Target, an HNH nuclease domain-containing protein from Dorea: MEEAEFPKCRIYLPTARKLQSRNIKIRYKTLRDVSNRFISRKDVRKYIFEQKGKKCYLCGSEKDLQIDHIISVYKGAKEMISCDIINSYGNLMPICRKCNAQKSVEEL

Starting nanobody, numbered sequentially along the chain: QVQLQESGGGLVQAGGSLRLSCAASGSIGKHGIMTWYRQAPGKQREWVATMLGDGSKYYASSVEGRFTLSRDNAKNTVYLQMNSLKPEDTAVYYCNLNQGHGSYWGQGTQVTVSS

Folding the sequences together gives this model.
């Protein structure tokens, strides 16, 4: 599958300015809101599950699948990693609810 | 558990080149993401470059065009080719491997660019 067909996470100027804020709380809230909307899109979910499989990339479970950011949204905001990377095809993987919850607890 | 070892740092004059290596003790995994960071004395750690599991490469604007990522899958190693080095590139360079449920850091390698 060509990467050019993966949906794009469009960012408009007011949002782009907030992603460059010196205030990490503003950056994180902004990136989280954008990213949650992006991975909730039906075309994004369909693409990820069709191309990467309908099973958790960490444990193989097929139940309660969500989409995980390998580099977390929080890390992206903290380190000022661009939204294009955070919401890229290569950073998004199928994950079950259990593994996602455990990963979130272990993130610092 | 994966251990990372950076190497290839050193002292170089401005305009020079260095190649950094980040070798993993085990499989990076097909989804593993390798990231280079750097930290100069008295400054916060700065993101430099990221290689995704599918081979996609991303660079900070301060290094784009001068630094290049590459990968040797057989050796579980990612390289950072640093060209046209400037004194402001002076820092300890760290690699990080993120496999989703685990994140691992190397000990770092010093890069010093003299004017």
């Amino acid at each position: 599958m060509e990467e050019a067909e993966f949906p794009k996470c469009r960012i408009y100027l007011p949002t782009a300015r907030k992603l460059q804020s010196r205030n990490i709380k503003i950056r994180y809230k902004t990136l989280r809101d954008v990213s949650n909307r992006f991975i909730s899109r039906k075309d994004v979910r369909k693409y990820i599950f069709e191309q990467k499989g309908k099973k958790c990339y960490l444990c193989g479970s097929e139940k309660d699948l969500q989409i995980d950011h390998i580099i977390s949204v929080y890390k992206g905001a903290k380190e000022m990693i661009s939204c294009d990377i955070i919401n890229s095809y290569g950073n998004l993987m199928p994950i079950c609810r259990k593994c996602n919850a455990q990963k979130s607890v272990e993130e610092l | 558990q994966v251990q990372l070892q950076e190497s290839g740092g050193g002292l170089v004059q401005a305009g020079g080149s260095l190649r950094l290596s980040c070798a993993a003790s085990g499989s990076i995994g097909k989804h593993g993401i390798m990231t280079w960071y750097r930290q100069a004395p008295g400054k916060q750690r700065e993101w430099v470059a990221t290689m995704l599991g599918d081979g996609s490469k991303y660079y900070a604007s301060s290094v784009e065009g001068r630094f290049t990522l590459s990968r040797d899958n057989a050796k579980n190693t990612v390289y950072l080719q640093m060209n046209s080095l400037k004194p402001e590139d002076t820092a300890v360079y760290y690699c990080n491997l993120n496999q989703g449920h685990g994140s691992y850091w190397g000990q770092g390698t010093q890069v010093t660019v003299s004017s």

All structures and effects on binding described here are a prediction model's presumably sensible guesses, not measurements.

The first step makes three edits to the binder: T35Q in CDR1, D54L in CDR2 and G100L in CDR3. The old residues only graze the target, T35 at I71, D54 at Y89 and G90, and G100 at Y57, I70 and K103. The variant ranks worse than the start, which remains the current lead. No reliable binding pose emerges, and the blame cannot be assigned to any one edit.

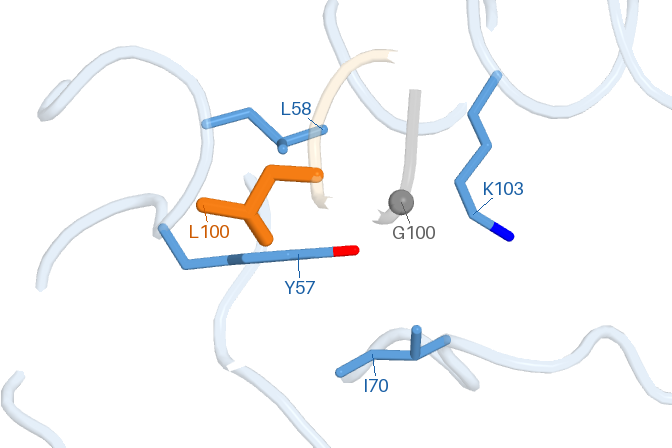
G100L, overlaid on the earlier pose, with the old residue in gray, the new one in orange and target Y57, L58, I70 and K103 in blue. In every panel, a dashed line is a polar contact in that particular model; the text follows the consensus of the predictions, so the two can differ.

Step 2 tries T35Y alone, replacing the threonine that brushes target I71. This also ranks worse. The binder cannot be placed with confidence, perhaps because an aromatic ring needs more room than this spot offers.

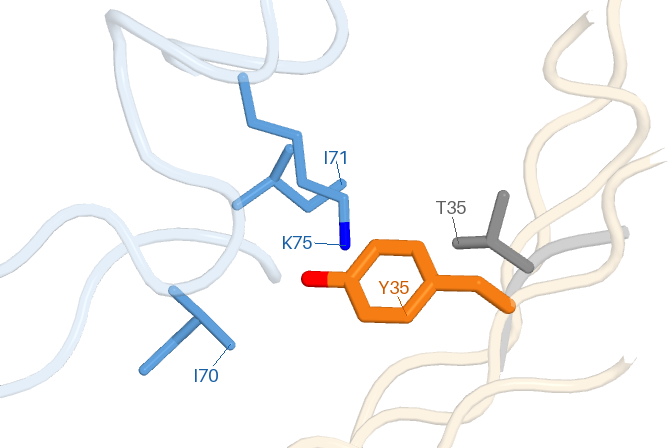
T35Y beside target I70, I71 and K75.

In step 3, L52S replaces a CDR2 leucine that rests against target G90. The result ranks worse than the current lead, and its pose is uncertain. Glycine leaves the target's backbone open to close packing, and leucine probably fits that surface in a way a small, polar serine cannot.

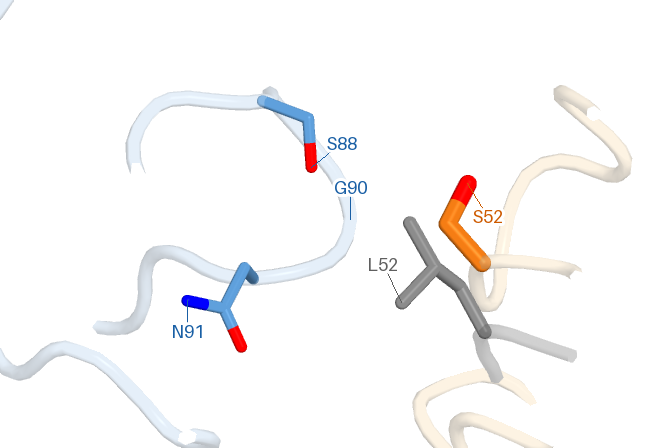
L52S with target S88, G90 and N91.

Step 4 combines I33K in CDR1 with N98Y and G100F in CDR3. I33 lies against target I70, I71 and N91, N98 touches target I70 and hydrogen-bonds to its backbone, and G100 makes only glancing contact. The combination ranks worse and yields no dependable pose. A charged lysine may sit poorly on the isoleucines, or the new rings may crowd them, but the effects are not separated.

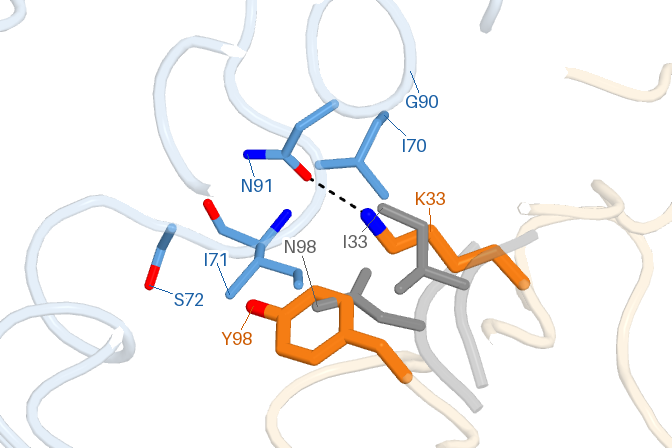
I33K and N98Y near target I70, I71, S72, G90 and N91.

Step 5, D54N, removes the charge from the aspartate that skims target Y89 and G90. It ranks worse. The model settles on no clear pose, and the aspartate's faint contacts do not explain the loss.

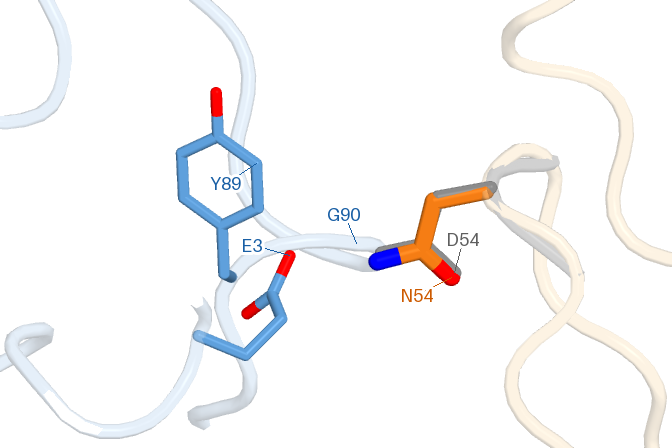
D54N, overlaid on the earlier pose, with target E3, Y89 and G90.

Step 6 makes H101R in CDR3, where the histidine leans on target L58. The variant ranks far better and becomes the current lead. Arginine keeps the same contact with L58, so the contacts alone do not account for the gain. Its long, positively charged side chain plausibly suits a site where that leucine lies near the target's acidic E106.

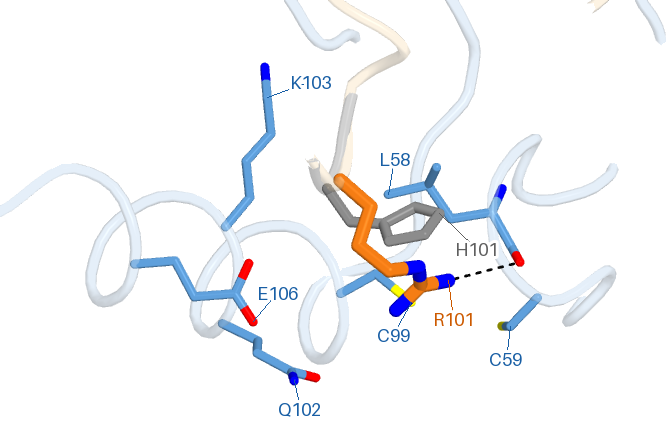
H101R among target L58, C59, C99, Q102, K103 and E106.

Step 7 brings M34V in CDR1 together with G53S and Y58P in CDR2. Neither M34 nor G53 has a lasting contact with the target, while Y58 sits against target I85. This design ranks better, and all three edits pass into the current lead.

V34 still makes no steady contact, and P58 stays on target I85. S53 hydrogen-bonds to the backbone of target G90 through both its own backbone and its hydroxyl. Elsewhere, binder D54 settles onto target Y89 and G90, and binder N96 gains a hydrogen bond to target K75, while binder N98 loses its bond to target I70. Firmer anchoring of CDR2 is a likely reason for the gain, though no edit is isolated.

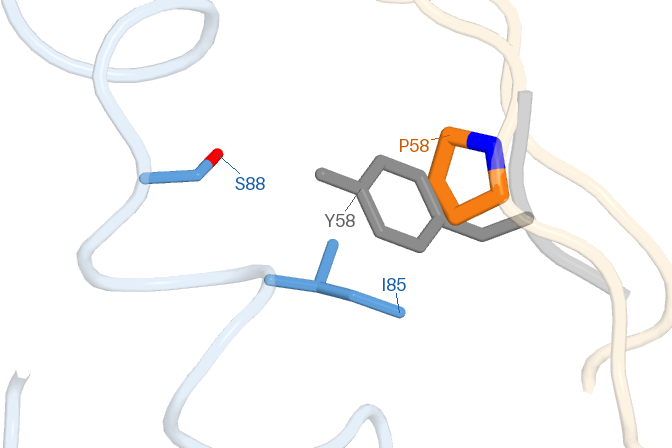
Y58P next to target I85 and S88.

Step 8 tries D54V, R101K and S103T. In the current lead, D54 lies on target Y89 and G90, and S103 in CDR3 hydrogen-bonds to target K75. R101, besides touching target L58, now has a hydrogen bond to target Q102 and a salt bridge with target E106. The variant ranks far worse, with no trustworthy pose. Lysine keeps the charge but may not reproduce arginine's reach and hydrogen bonding, although either of the other edits could be responsible.

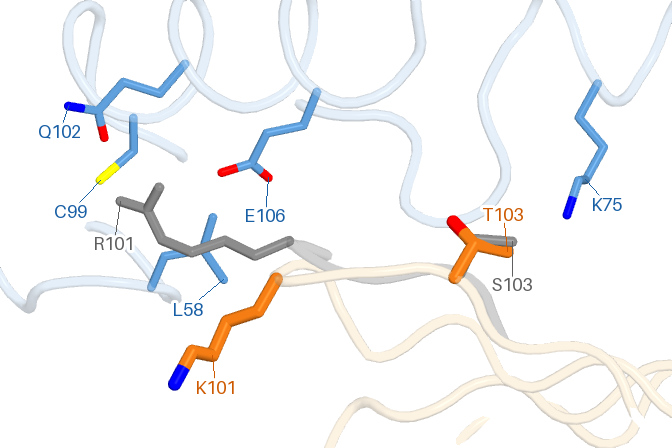
R101K and S103T, overlaid on the earlier pose, with target L58, K75, C99, Q102 and E106.

T35L, L52N and R101Q make up step 9. On the target, T35 grazes I71, L52 covers G90 and N91, and R101 engages L58, Q102 and E106. Together the edits rank far worse, and the binder's placement is unclear. Glutamine cannot form the salt bridge, and single edits at positions 35 and 52 have already fared poorly, so all three may contribute.

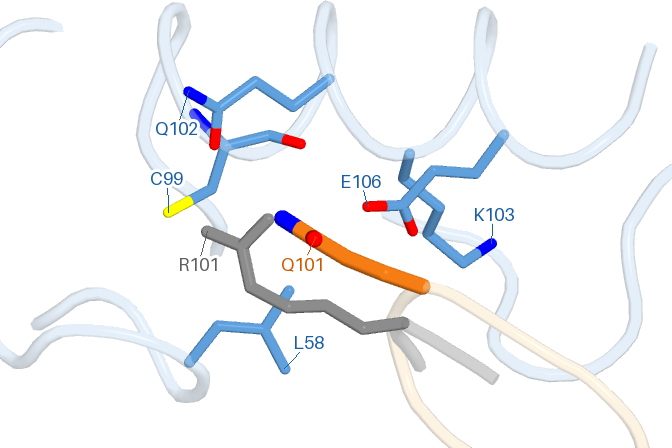
R101Q, overlaid on the earlier pose, with target L58, C99, Q102, K103 and E106.

Step 10, S53P, replaces the serine that hydrogen-bonds to the backbone of target G90. It ranks worse than the current lead. Proline rests on G90 but has neither a backbone NH nor a hydroxyl to donate a hydrogen bond, which probably explains the drop. Binder D54 also loses its packing against G90, and binder N96 its bond to target K75.

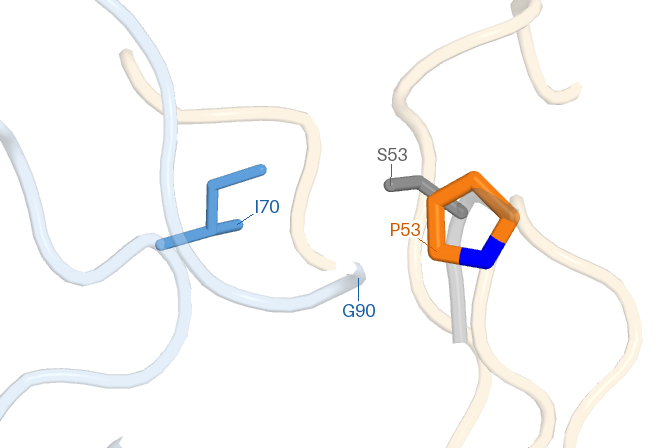
S53P beside target I70 and G90.

Step 11 changes CDR2 with S53R, D54E and P58M. S53 bonds to target G90, D54 meets target Y89 and G90, and P58 touches target I85. The design ranks far worse, and no convincing pose is found. Three longer side chains, with the serine hydroxyl gone, may keep the loop from lying close to the target.

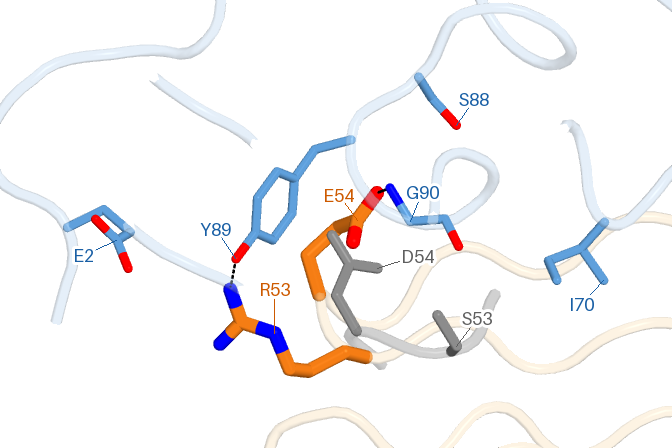
S53R and D54E with target E2, I70, S88, Y89 and G90.

In step 12, D54Y puts an aromatic ring in place of the aspartate on target Y89 and G90. This ranks worse. The tyrosine contacts target K52 and Y89 but not G90, and binder S53 loses its backbone-to-backbone bond with G90. The new packing apparently fails to make up for the loosened hold there.

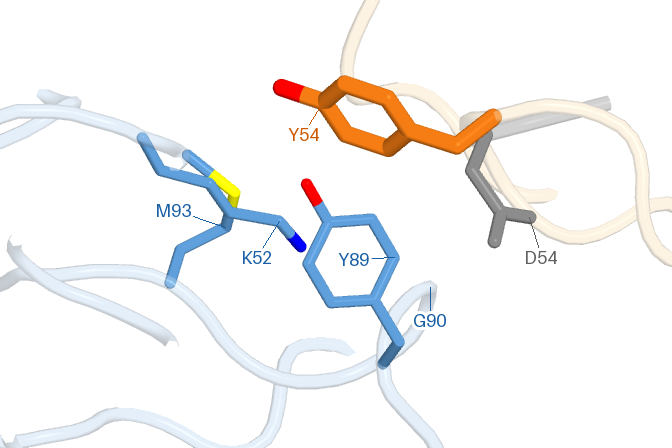
D54Y among target K52, Y89, G90 and M93.

Step 13 combines H31Y in CDR1 with S53G and D54G. H31 lies against target Y57 and M93, S53 bonds to target G90, and D54 rests on target Y89 and G90. Against the current lead, the variant ranks worse.

Y31 keeps the histidine's partners, but both glycines merely brush target G90, with G54 also skimming target E3. Binder N98 regains its bond to target I70 as binder N96 loses its bond to target K75. A more flexible, less anchored CDR2 is the likely cost, though H31Y is not tested separately.

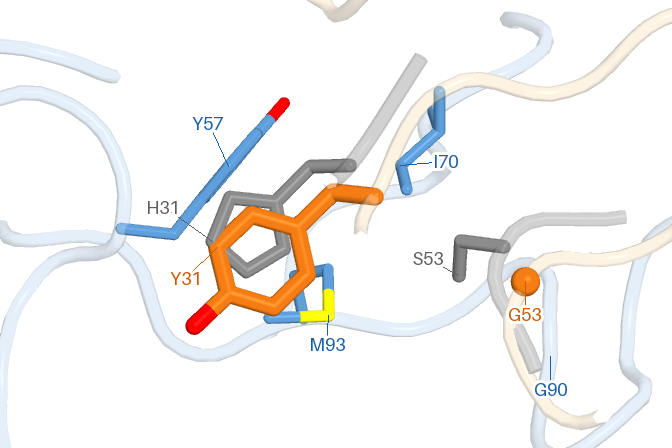
H31Y and S53G with target Y57, I70, G90 and M93.

Step 14 makes T35F, at the threonine in light contact with target I71. It ranks far worse and gives no reliable pose. Glutamine, tyrosine, leucine and phenylalanine are all larger than threonine and all appear in losing variants, the two aromatics as single edits, which suggests that space here is tight.

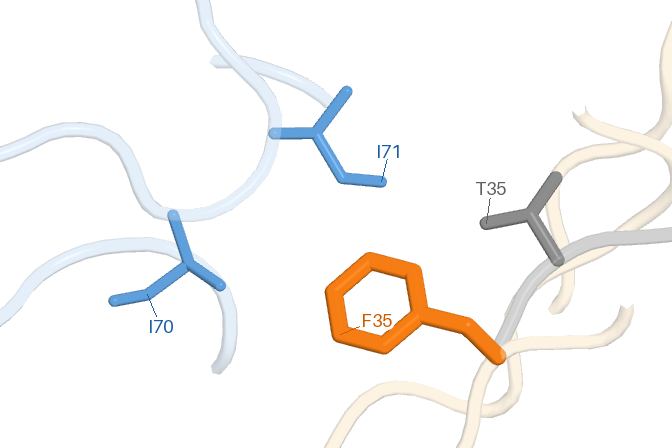
T35F next to target I70 and I71.

Step 15 introduces N98E in CDR3, where the asparagine lies on target I70 and I71. The edit ranks better and is carried into the current lead. Glutamate keeps both contacts and also reaches target K75, packing against it and forming a salt bridge. Binder framework residue W105 comes to rest on K75 too. The extra length and negative charge probably let one side chain serve both the hydrophobic patch and the lysine.

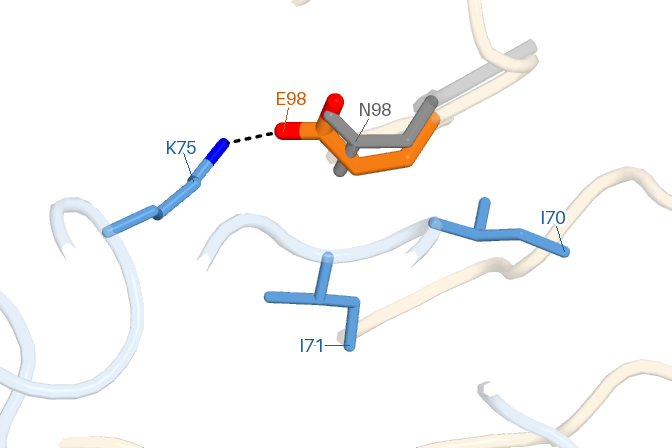
N98E with target I70, I71 and K75.

Step 16 joins L52F in CDR2 to Q99E and G100K in CDR3. L52 sits on target G90, while Q99 only grazes target L58, as G100 does target Y57, I70 and K103. This set ranks far worse.

F52 spreads over target I85, G90 and N91, K100 meets target L58, and E99 has no lasting contact. However, binder S53 loses its hydrogen bonds to G90, and binder I33 comes off N91. The bulkier ring may push its neighbours out of place, though the charged edits could share the blame.

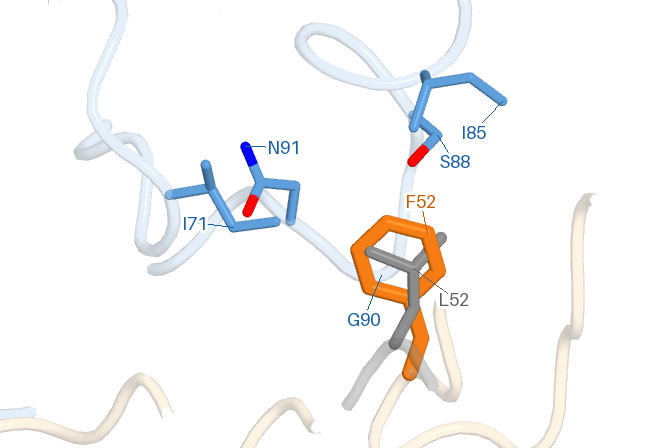
L52F among target I71, I85, S88, G90 and N91.

Step 17 tries S53R alone, exchanging the serine bonded to target G90. The result ranks far worse than the current lead. Arginine lies against target M93, which binder H31 no longer contacts, and brings its positive charge close to target K52. As with proline and glycine, the bonds to G90 are gone, and charge repulsion probably adds to the loss.

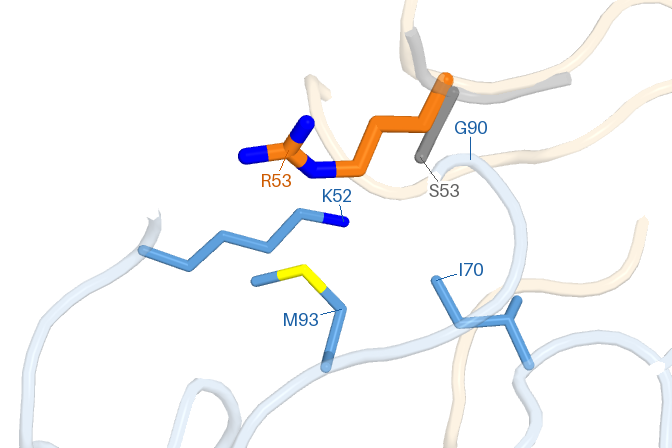
S53R near target K52, I70, G90 and M93.

The best design overall comes from step 15 and carries M34V, G53S, Y58P, N98E and H101R. It ranks far better than the start, and its interface is predicted with confidence.

Final sequence: QVQLQESGGGLVQAGGSLRLSCAASGSIGKHGIVTWYRQAPGKQREWVATMLSDGSKPYASSVEGRFTLSRDNAKNTVYLQMNSLKPEDTAVYYCNLEQGRGSYWGQGTQVTVSS

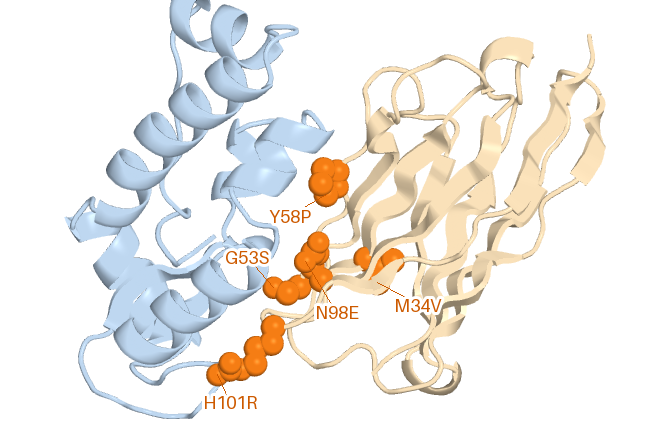
The whole final complex, with the target in pale blue, the binder in pale orange and the side chains that differ from the start as orange spheres.

Against this target, the predictions favor arginine at binder position 101, lying on target L58, and glutamate at 98, spanning target I70, I71 and K75. Each is supported by a single edit, although the arginine's bonds to target Q102 and E106 do not persist in the final model. Binder N96, S103 and W105 also hold K75. In CDR2, the preferred arrangement is a close fit around target G90, with a medium-sized hydrophobic leucine at 52, a small hydrogen-bonding serine at 53 and aspartate at 54.

Other modelled contacts are not tested individually. Binder H31 covers target Y57 and M93, binder I33 covers target I70, I71 and N91, and binder W47 and P58 meet target I85, with W47 also on target I81. The binder's framework Y37 and R45 engage target E79, although R45 sits near the like charge of target K78.

The predictions disfavor larger side chains at binder position 35, replacing L52 or D54, a positive charge at 53, and edits that gain packing at the expense of the hydrogen bonds to target G90.